The target is an LPD29 domain-containing protein from an unclassified Arthrobacter, possibly just one domain of it.

Target sequence: MRYISAKDTAALIRKDLKADFPGIKFSVRTNTYSGGASIDVEWTDGPALSTVEAITNPYQGKAPVDQTDHAATVTGDFDGEAVHYLADHVFARRQISEDTKEALVAELAAALNVSAVETGKSYPTPELVYTACPNYRYDQGTAYEFINAISEARAA

Starting minibinder: DYIMQRIMYLLMKAFELNDQELIDRVAEARKRYLEGGDVEEIIEELEDLLEEVKRKTAEAESQ

The predicted pose of the binder on its target:
Amino acid sequence: MRYISAKDTAALIRKDLKADFPGIKFSVRTNTYSGGASIDVEWTDGPALSTVEAITNPYQGKAPVDQTDHAATVTGDFDGEAVHYLADHVFARRQISEDTKEALVAELAAALNVSAVETGKSYPTPELVYTACPNYRYDQGTAYEFINAISEARAA
Amino acid sequence: DYIMQRIMYLLMKAFELNDQELIDRVAEARKRYLEGGDVEEIIEELEDLLEEVKRKTAEAESQ
């Protein structure tokens, strides 16, 4: 069984993301710790988290074992060969630009007939938060999480 | 407030679909409700909106 280091796994991820999304800048960083490694993939706006995960998830070297803290080694594929990727976890994190947040806040404020202009910069007012998504705050976080969910759904 | 919860759920779905016509319809239903409009008429519009959201969500998922 061929083993692929976390560093080499990160290089493969960079190559795949560049091929599929040549206009998008991705940060791909390897974190080494005692007994393992992980990879963090970050980008702003651009493709949906789910779309990027479809590319990065096959590079995860471990999968959780149901109802335990334990993760089991999984067999990956590289050019038709069975391999072990030595990155235990690959984390994909999609960021939302301030421009996108401001645009969505303006859309929500217009639909709700409330002022978003006074906050102007990033996030809906407390009134917009309570009005737009009363249950969303408890289950999915703040009004910022509501904006993120909309942006993600639209990018998918 | 059950009616407001239905309104806000539909508004979220309309925003996720990026469908301005649905957004405008939900926003108008909300406005009429807050202004004390006919609750029965508002509920009928919300049910029509729910059907449309379900249809468009299914279309988006079958791509």
């Amino acid at each position: 069984m061929r083993y692929i280091s976390a560093k080499d796994t990160a290089a493969l991820i960079r190559k795949d993301l560049k091929a599929d999304f040549p206009g998008i800048k991705f940060s791909v960083r390897t974190n080494t710790y005692s007994g393992g490694a992980s990879i963090d993939v970050e980008w702003t706006d651009g493709p949906a988290l789910s779309t990027v995960e479809a590319i990065t998830n096959p590079y995860q070297g471990k999968a959780p074992v149901d109802q335990t803290d334990h993760a089991a080694t999984v067999t990956g594929d590289f050019d038709g060969e069975a391999v072990h990727y030595l990155a235990d976890h690959v984390f994909a994190r999609r960021q939302i630009s301030e421009d996108t947040k401001e645009a969505l806040v303006a859309e929500l404020a217009a639909a709700l007939n409330v002022s978003a202009v006074e906050t102007g910069k990033s996030y809906p007012t407390p009134e917009l938060v309570y009005t737009a998504c009363p249950n969303y705050r408890y289950d999915q976080g703040t009004a910022y999480e509501f904006i993120n969910a909309i942006s993600e759904a639209r990018a998918a | 407030d059950y009616i407001m919860q239905r309104i806000m759920y539909l508004l979220m779905k309309a925003f996720e679909l990026n469908d301005q016509e649905l957004i405008d319809r939900v926003a108008e239903a909300r406005k009429r409700y807050l202004e004390g409009g006919d609750v029965e008429e508002i509920i009928e519009e919300l049910e029509d909106l729910l059907e449309e959201v379900k249809r468009k969500t299914a279309e988006a998922e079958s791509q």

All structures and outcomes here are computed, and none has been checked by experiment.

## Trial 1: E16D

Q: The binder's Glu16, in its first helix, rests against the target's Ile150 and Ala153. What does E16D do?

A: It is predicted to weaken binding sharply, and no reliable pose emerges. The shorter aspartate may hold its charge too close to these nonpolar residues. The starting design stays.

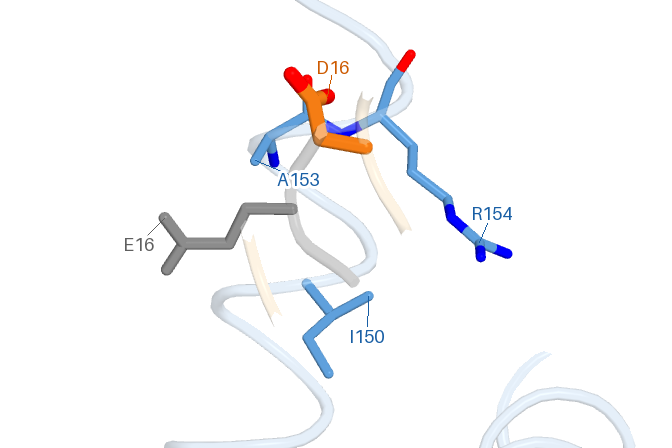
E16D beside the target's Ile150, Ala153 and Arg154, with the old side chain gray, the new one orange and target residues blue. In every panel, a dashed line is a polar contact in that particular model; the description keeps to bonds found in a majority of the models.

## Trial 2: M12Y and F15R

Q: In the same binder helix, Met12 touches the target's Phe146. The binder's Phe15 contacts the target's Glu107, Leu108, Ala111 and Ile150, and its backbone hydrogen-bonds to Arg154. How do M12Y and F15R fare together?

A: The pair scores far below the starting design and is dropped. The binder cannot be placed with confidence. A bulky ring at 12 or a charge in the largely nonpolar site around 15 could each be responsible.

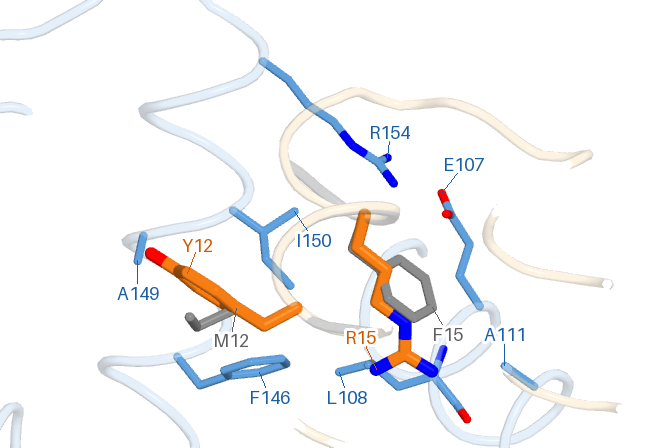
M12Y and F15R, overlaid on the earlier pose, with the target's Leu108, Phe146 and Ile150.

## Trial 3: E16G

Q: What if E16G removes the binder side chain that lies on the target's Ile150 and Ala153?

A: The calculation favors it, and this becomes the best design so far. Gly16 only grazes the target's Ile150, Ala153 and Arg154, but the binder's Met8, Leu11 and Met12 gain contacts with the target's Phe146, Leu108 and Ala149, respectively. Losing a charged side chain probably lets the whole helix settle more snugly.

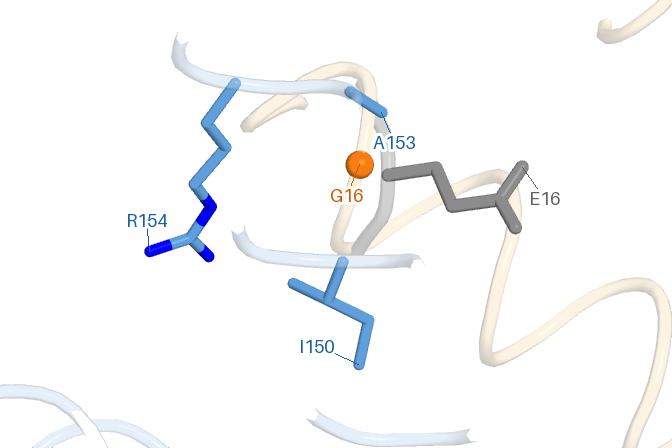
E16G with the target's Ile150, Ala153 and Arg154.

## Trial 4: F15Y

Q: F15Y adds a hydroxyl to the binder ring that sits among the target's Glu107, Leu108, Ala111 and Ile150. What follows?

A: The complex is predicted to be greatly destabilized, so Phe15 stays. No dependable pose is found. The site may offer the hydroxyl neither room nor a suitable partner.

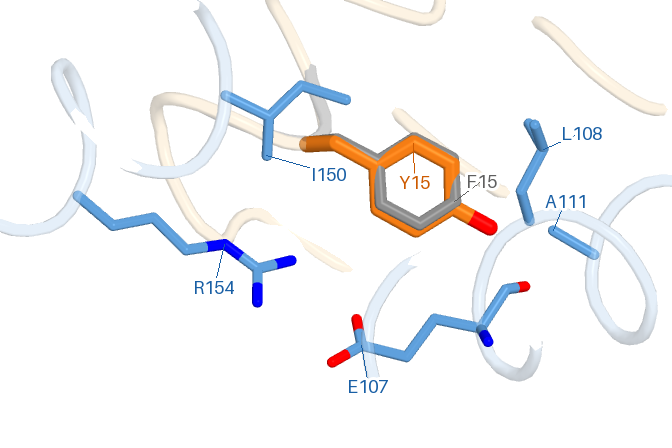
F15Y, overlaid on the earlier pose, with the target's Glu107, Leu108, Ala111 and Ile150.

## Trial 5: Q5E

Q: The binder's Gln5, early in the first helix, just brushes the target's Arg137. How does Q5E compare?

A: It scores about level with the best design so far and is not kept. Glu5 finds no lasting partner, despite the nearby positive charge. The pose shifts, and the binder's Asp1, Met8 and Arg30 lose contacts with the target's Asn135, Tyr136 and Ala132, respectively. These losses do not explain the unchanged outcome.

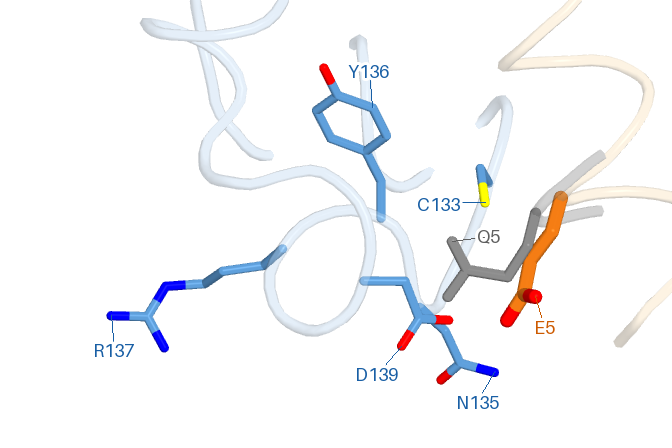
Q5E with the target's Asn135, Tyr136 and Arg137.

## Trial 6: G16Q and R30Y

Q: The binder's Gly16 skims the target's Ile150, Ala153 and Arg154. Arg30, in the binder's second helix, lies against the target's Leu112 and Ala132 and hydrogen-bonds to the Ala132 backbone. What comes of G16Q with R30Y?

A: The calculation strongly disfavors the pair, and neither is kept. The pose is uncertain. Glutamine restores bulk at 16, while tyrosine may be unable to reproduce arginine's flexible reach to the target backbone. This trial cannot separate the two effects.

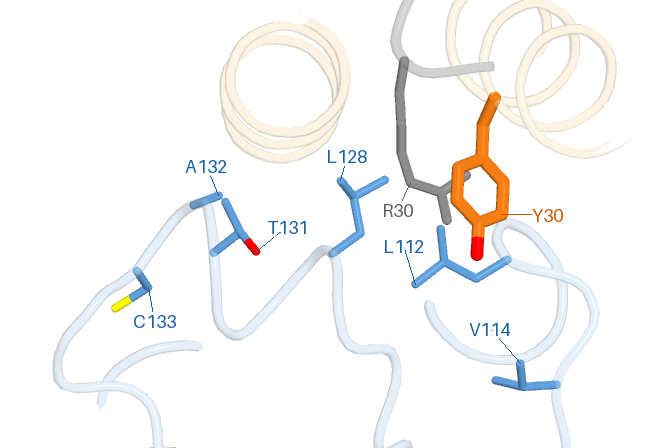
R30Y with the target's Leu112, Thr131 and Ala132.

## Trial 7: Q5N

Q: Q5N shortens the binder's Gln5, which makes glancing contact with the target's Arg137. Does the length matter?

A: The substitution is predicted to be harmless but brings no gain, so Gln5 stays. Asn5 has no persistent contact with the target, suggesting that the touch on Arg137 contributes little.

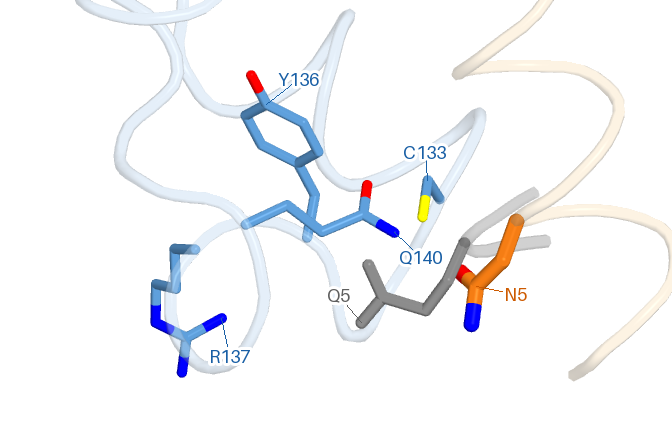
Q5N with the target's Tyr136, Arg137 and Gln140.

## Trial 8: G16Q

Q: What does G16Q do alone, where the binder's glycine lightly meets the target's Ile150, Ala153 and Arg154?

A: It is predicted to weaken binding and is set aside. Gln16 packs against the target's Ile150 and Ala153, and the pose moves. The binder's Met12 and Ala27 gain contacts with the target's Ile150 and Ala111, but its Asp1, Met4 and Met8 lose the target's Asn135, Cys133 and Tyr136. The added bulk seems to lever the start of the helix away. The drop is smaller than in trial 6, which suggests that R30Y adds a cost there.

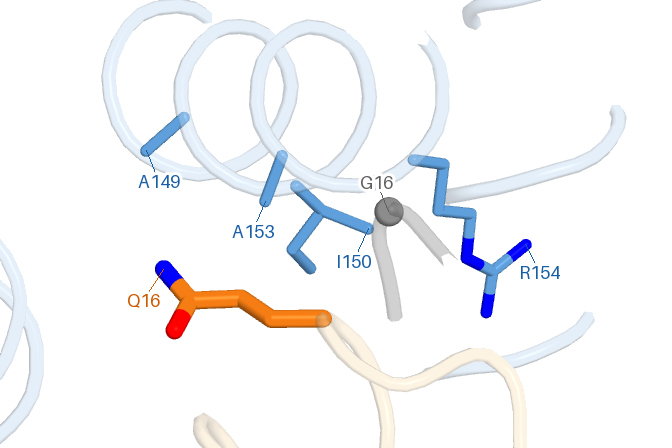
G16Q with the target's Ala149, Ile150, Ala153 and Arg154.

## Trial 9: F15W

Q: F15W enlarges the binder's ring between the target's Glu107, Leu108, Ala111 and Ile150. How does it score?

A: It scores far below the best design so far, and Phe15 remains. The model gives no trustworthy pose. Together with the tyrosine result, this suggests that the site has no room for anything larger than phenylalanine.

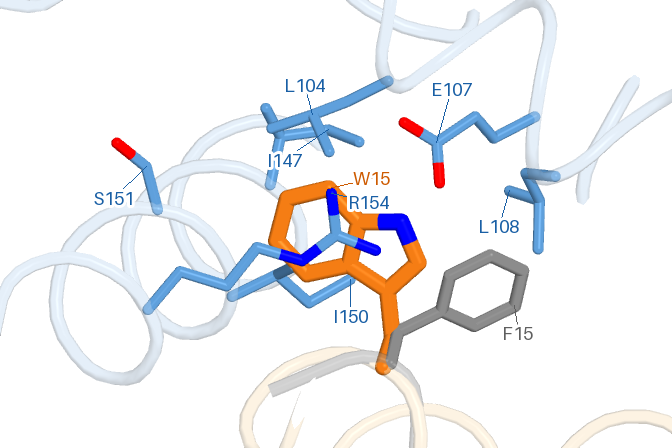
F15W, overlaid on the earlier pose, with the target's Leu104, Leu108, Ile150 and Arg154.

## Trial 10: F15L and G16D

Q: The binder's Phe15 lies between the target's Leu108 and Ile150, and its Gly16 is just within reach of the target's Ala153. What is the effect of F15L with G16D?

A: The pair is predicted to be very harmful and is discarded. No convincing pose forms. Aspartate at 16 fares badly in trial 1 and could account for this alone, so leucine at 15 remains an open question.

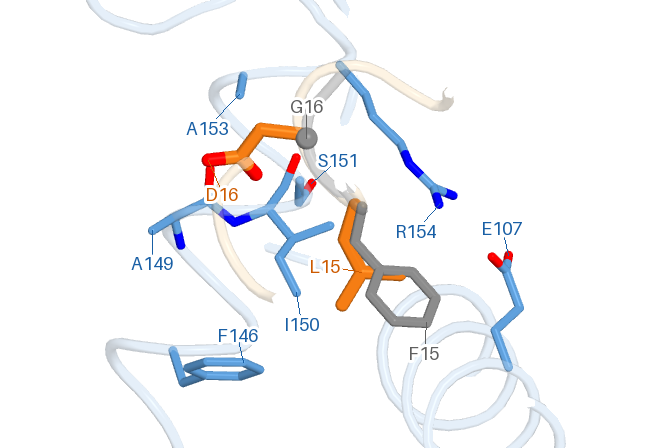
F15L and G16D, overlaid on the earlier pose, with the target's Glu107, Ile150, Ala153 and Arg154.

## Trial 11: M12Q

Q: The binder's Met12 now leans on the target's Phe146 and Ala149. What happens when M12Q makes it polar?

A: The substitution is predicted to stabilize the complex and joins E16G in the best design so far. Gln12 keeps both contacts, and the binder's loop residue Asn18 gains a hydrogen bond to the target's Arg154. Glutamine is about as long and flexible as methionine, so it plausibly preserves the packing while its amide suits a partly exposed spot.

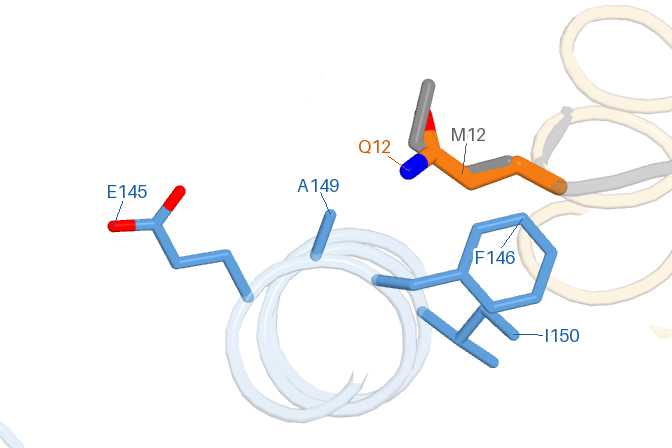
M12Q with the target's Glu145, Phe146, Ala149 and Ile150.

## Trial 12: Q5T

Q: The binder's Gln5 still only grazes the target's Arg137. What does Q5T, a short, branched replacement, change?

A: The calculation is essentially indifferent, and Gln5 stays. Thr5 settles against the target's Gln140, apparently trading one minor contact for another.

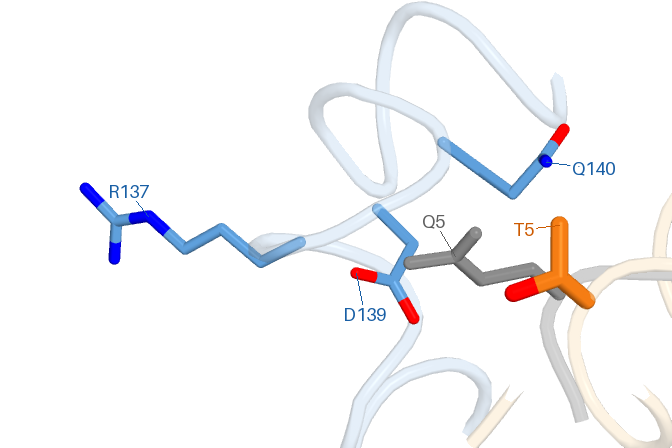
Q5T with the target's Arg137, Asp139 and Gln140.

## Trial 13: F15M and L50K

Q: The binder's Phe15 contacts the target's Glu107, Leu108, Ala111 and Ile150, with a hydrogen bond from its backbone to Arg154. Leu50, in the binder's third helix, has no regular target contact. How do F15M and L50K fare?

A: Together they are predicted to strengthen binding, and both enter the best design so far. Met15 gives up Ala111 but keeps the other contacts, while Lys50 stays clear of the target. The binder's Met8 gains the target's Leu112 and Ala132, and its Gln12 forms a hydrogen bond to the backbone of the target's Phe146. The Asn18 hydrogen bond to the target's Arg154 is lost.

Flexible methionine may let the helix seat better than a rigid ring does. Lys50 could also help indirectly in this acidic binder, and neither substitution is tested alone.

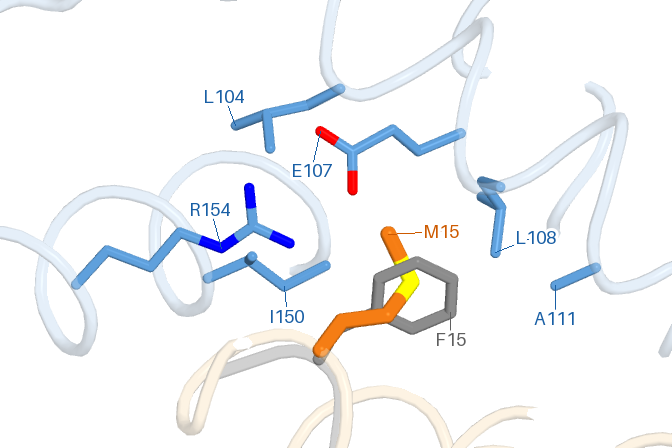
F15M with the target's Glu107, Leu108, Ala111, Ile150 and Arg154.

## Trial 14: Q5T

Q: The binder's Gln5 now hydrogen-bonds to the backbone of the target's Asn135. What does Q5T do in this setting?

A: It is predicted to leave binding about the same and is not adopted. Thr5 loses the hydrogen bond and only brushes the target's Cys133. That bond, at the edge of the interface, appears dispensable.

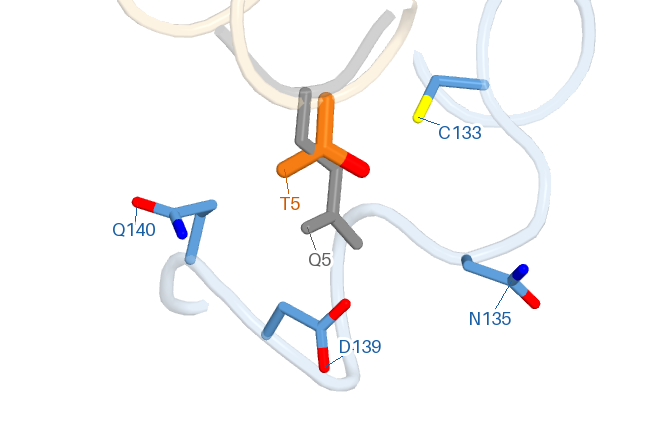
Q5T with the target's Cys133, Asn135 and Gln140.

## Trial 15: Q12L

Q: The binder's Gln12 lies against the target's Phe146, Ala149 and Ile150 and hydrogen-bonds to the Phe146 backbone. How does nonpolar Q12L compare?

A: It is predicted to destabilize the complex severely, so Gln12 stays. Leu12 still touches the target's Phe146 and Ile150 but loses Ala149 and the hydrogen bond, and the binder's Met8 also parts from Phe146. Methionine is workable here without that bond, so leucine's shorter, branched shape is probably part of the problem.

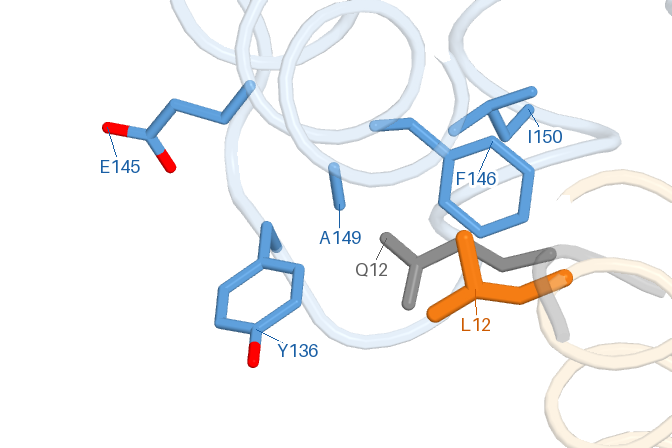
Q12L with the target's Phe146, Ala149 and Ile150.

## Trial 16: G16E

Q: The binder's Gly16 still has only faint contact with the target's Ile150, Ala153 and Arg154. What if G16E restores the original residue?

A: The variant scores far below the best design so far, and glycine is retained. Glu16 packs on the target's Ile150 and Ala153 again, but the binder's Gln12 loses its hydrogen bond to the target's Phe146 and its contacts with Ala149 and Ile150. A side chain at 16 seems to prop the helix away from the target, disturbing the residue one turn earlier.

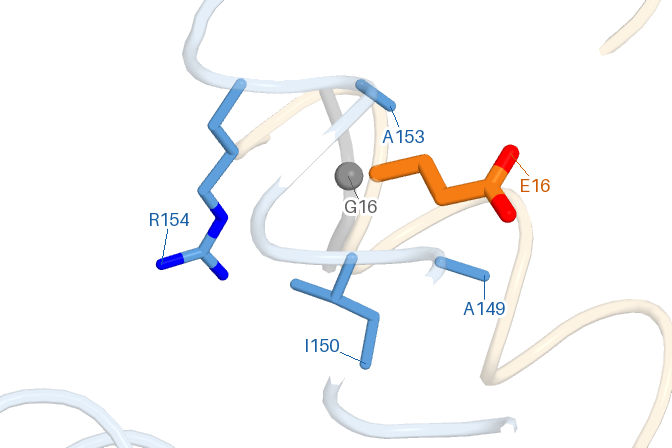
G16E with the target's Ala149, Ile150, Ala153 and Arg154.

## Trial 17: A27E

Q: Ala27, in the binder's second helix, makes slight contact with the target's Ala111. What is the result of A27E?

A: The substitution is predicted to be very harmful, and Ala27 stays. The binder has no well-defined pose. The light contact may mark a narrow gap, where a long, charged side chain would crowd the target's nonpolar surface.

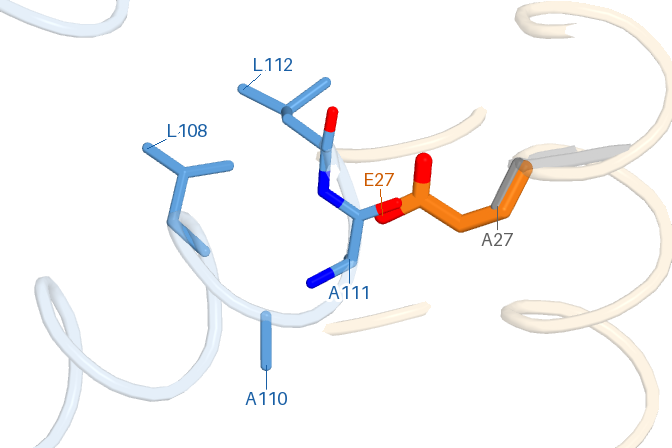
A27E, overlaid on the earlier pose, with the target's Leu108, Ala111 and Leu112.

## The resulting design

The best design overall comes from trial 13 and carries M12Q, F15M, E16G and L50K. It scores far above the starting design, and its interface is predicted with confidence.

Final sequence: DYIMQRIMYLLQKAMGLNDQELIDRVAEARKRYLEGGDVEEIIEELEDLKEEVKRKTAEAESQ

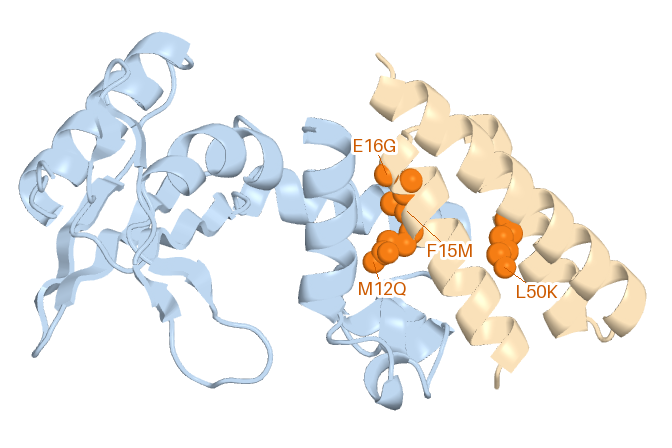
The whole final complex, with the target pale blue, the binder pale orange and side chains that differ from the start as orange spheres.

## What this target wants

The predictions favor a binder helix lying close against the target's mostly nonpolar helical surface, with binder positions 8, 11, 12 and 15 carrying the interface. Met8 and Leu11, neither of which is varied, supply nonpolar packing: Met8 on the target's Leu112, Val129, Ala132 and Phe146, and Leu11 on Ala111 and Leu112.

At binder position 12, the calculation prefers glutamine, which can both pack on the target's Phe146, Ala149 and Ile150 and hydrogen-bond to the Phe146 backbone. At 15, it favors a nonpolar side chain no larger than phenylalanine against the target's Glu107, Leu108 and Ile150. The best design has methionine there, though its benefit is seen only alongside L50K.

Small residues are favored where the proteins come close: glycine at binder position 16 and alanine at 27. Around the edge, the binder's Met4 meets the target's Cys133, Asn18 meets Arg154, and Arg30 packs on Leu112 and hydrogen-bonds to its backbone. Binder position 5 tolerates every polar residue tried.

The predictions argue against leucine at 12, tyrosine or tryptophan at 15, aspartate, glutamate or glutamine at 16, and glutamate at 27.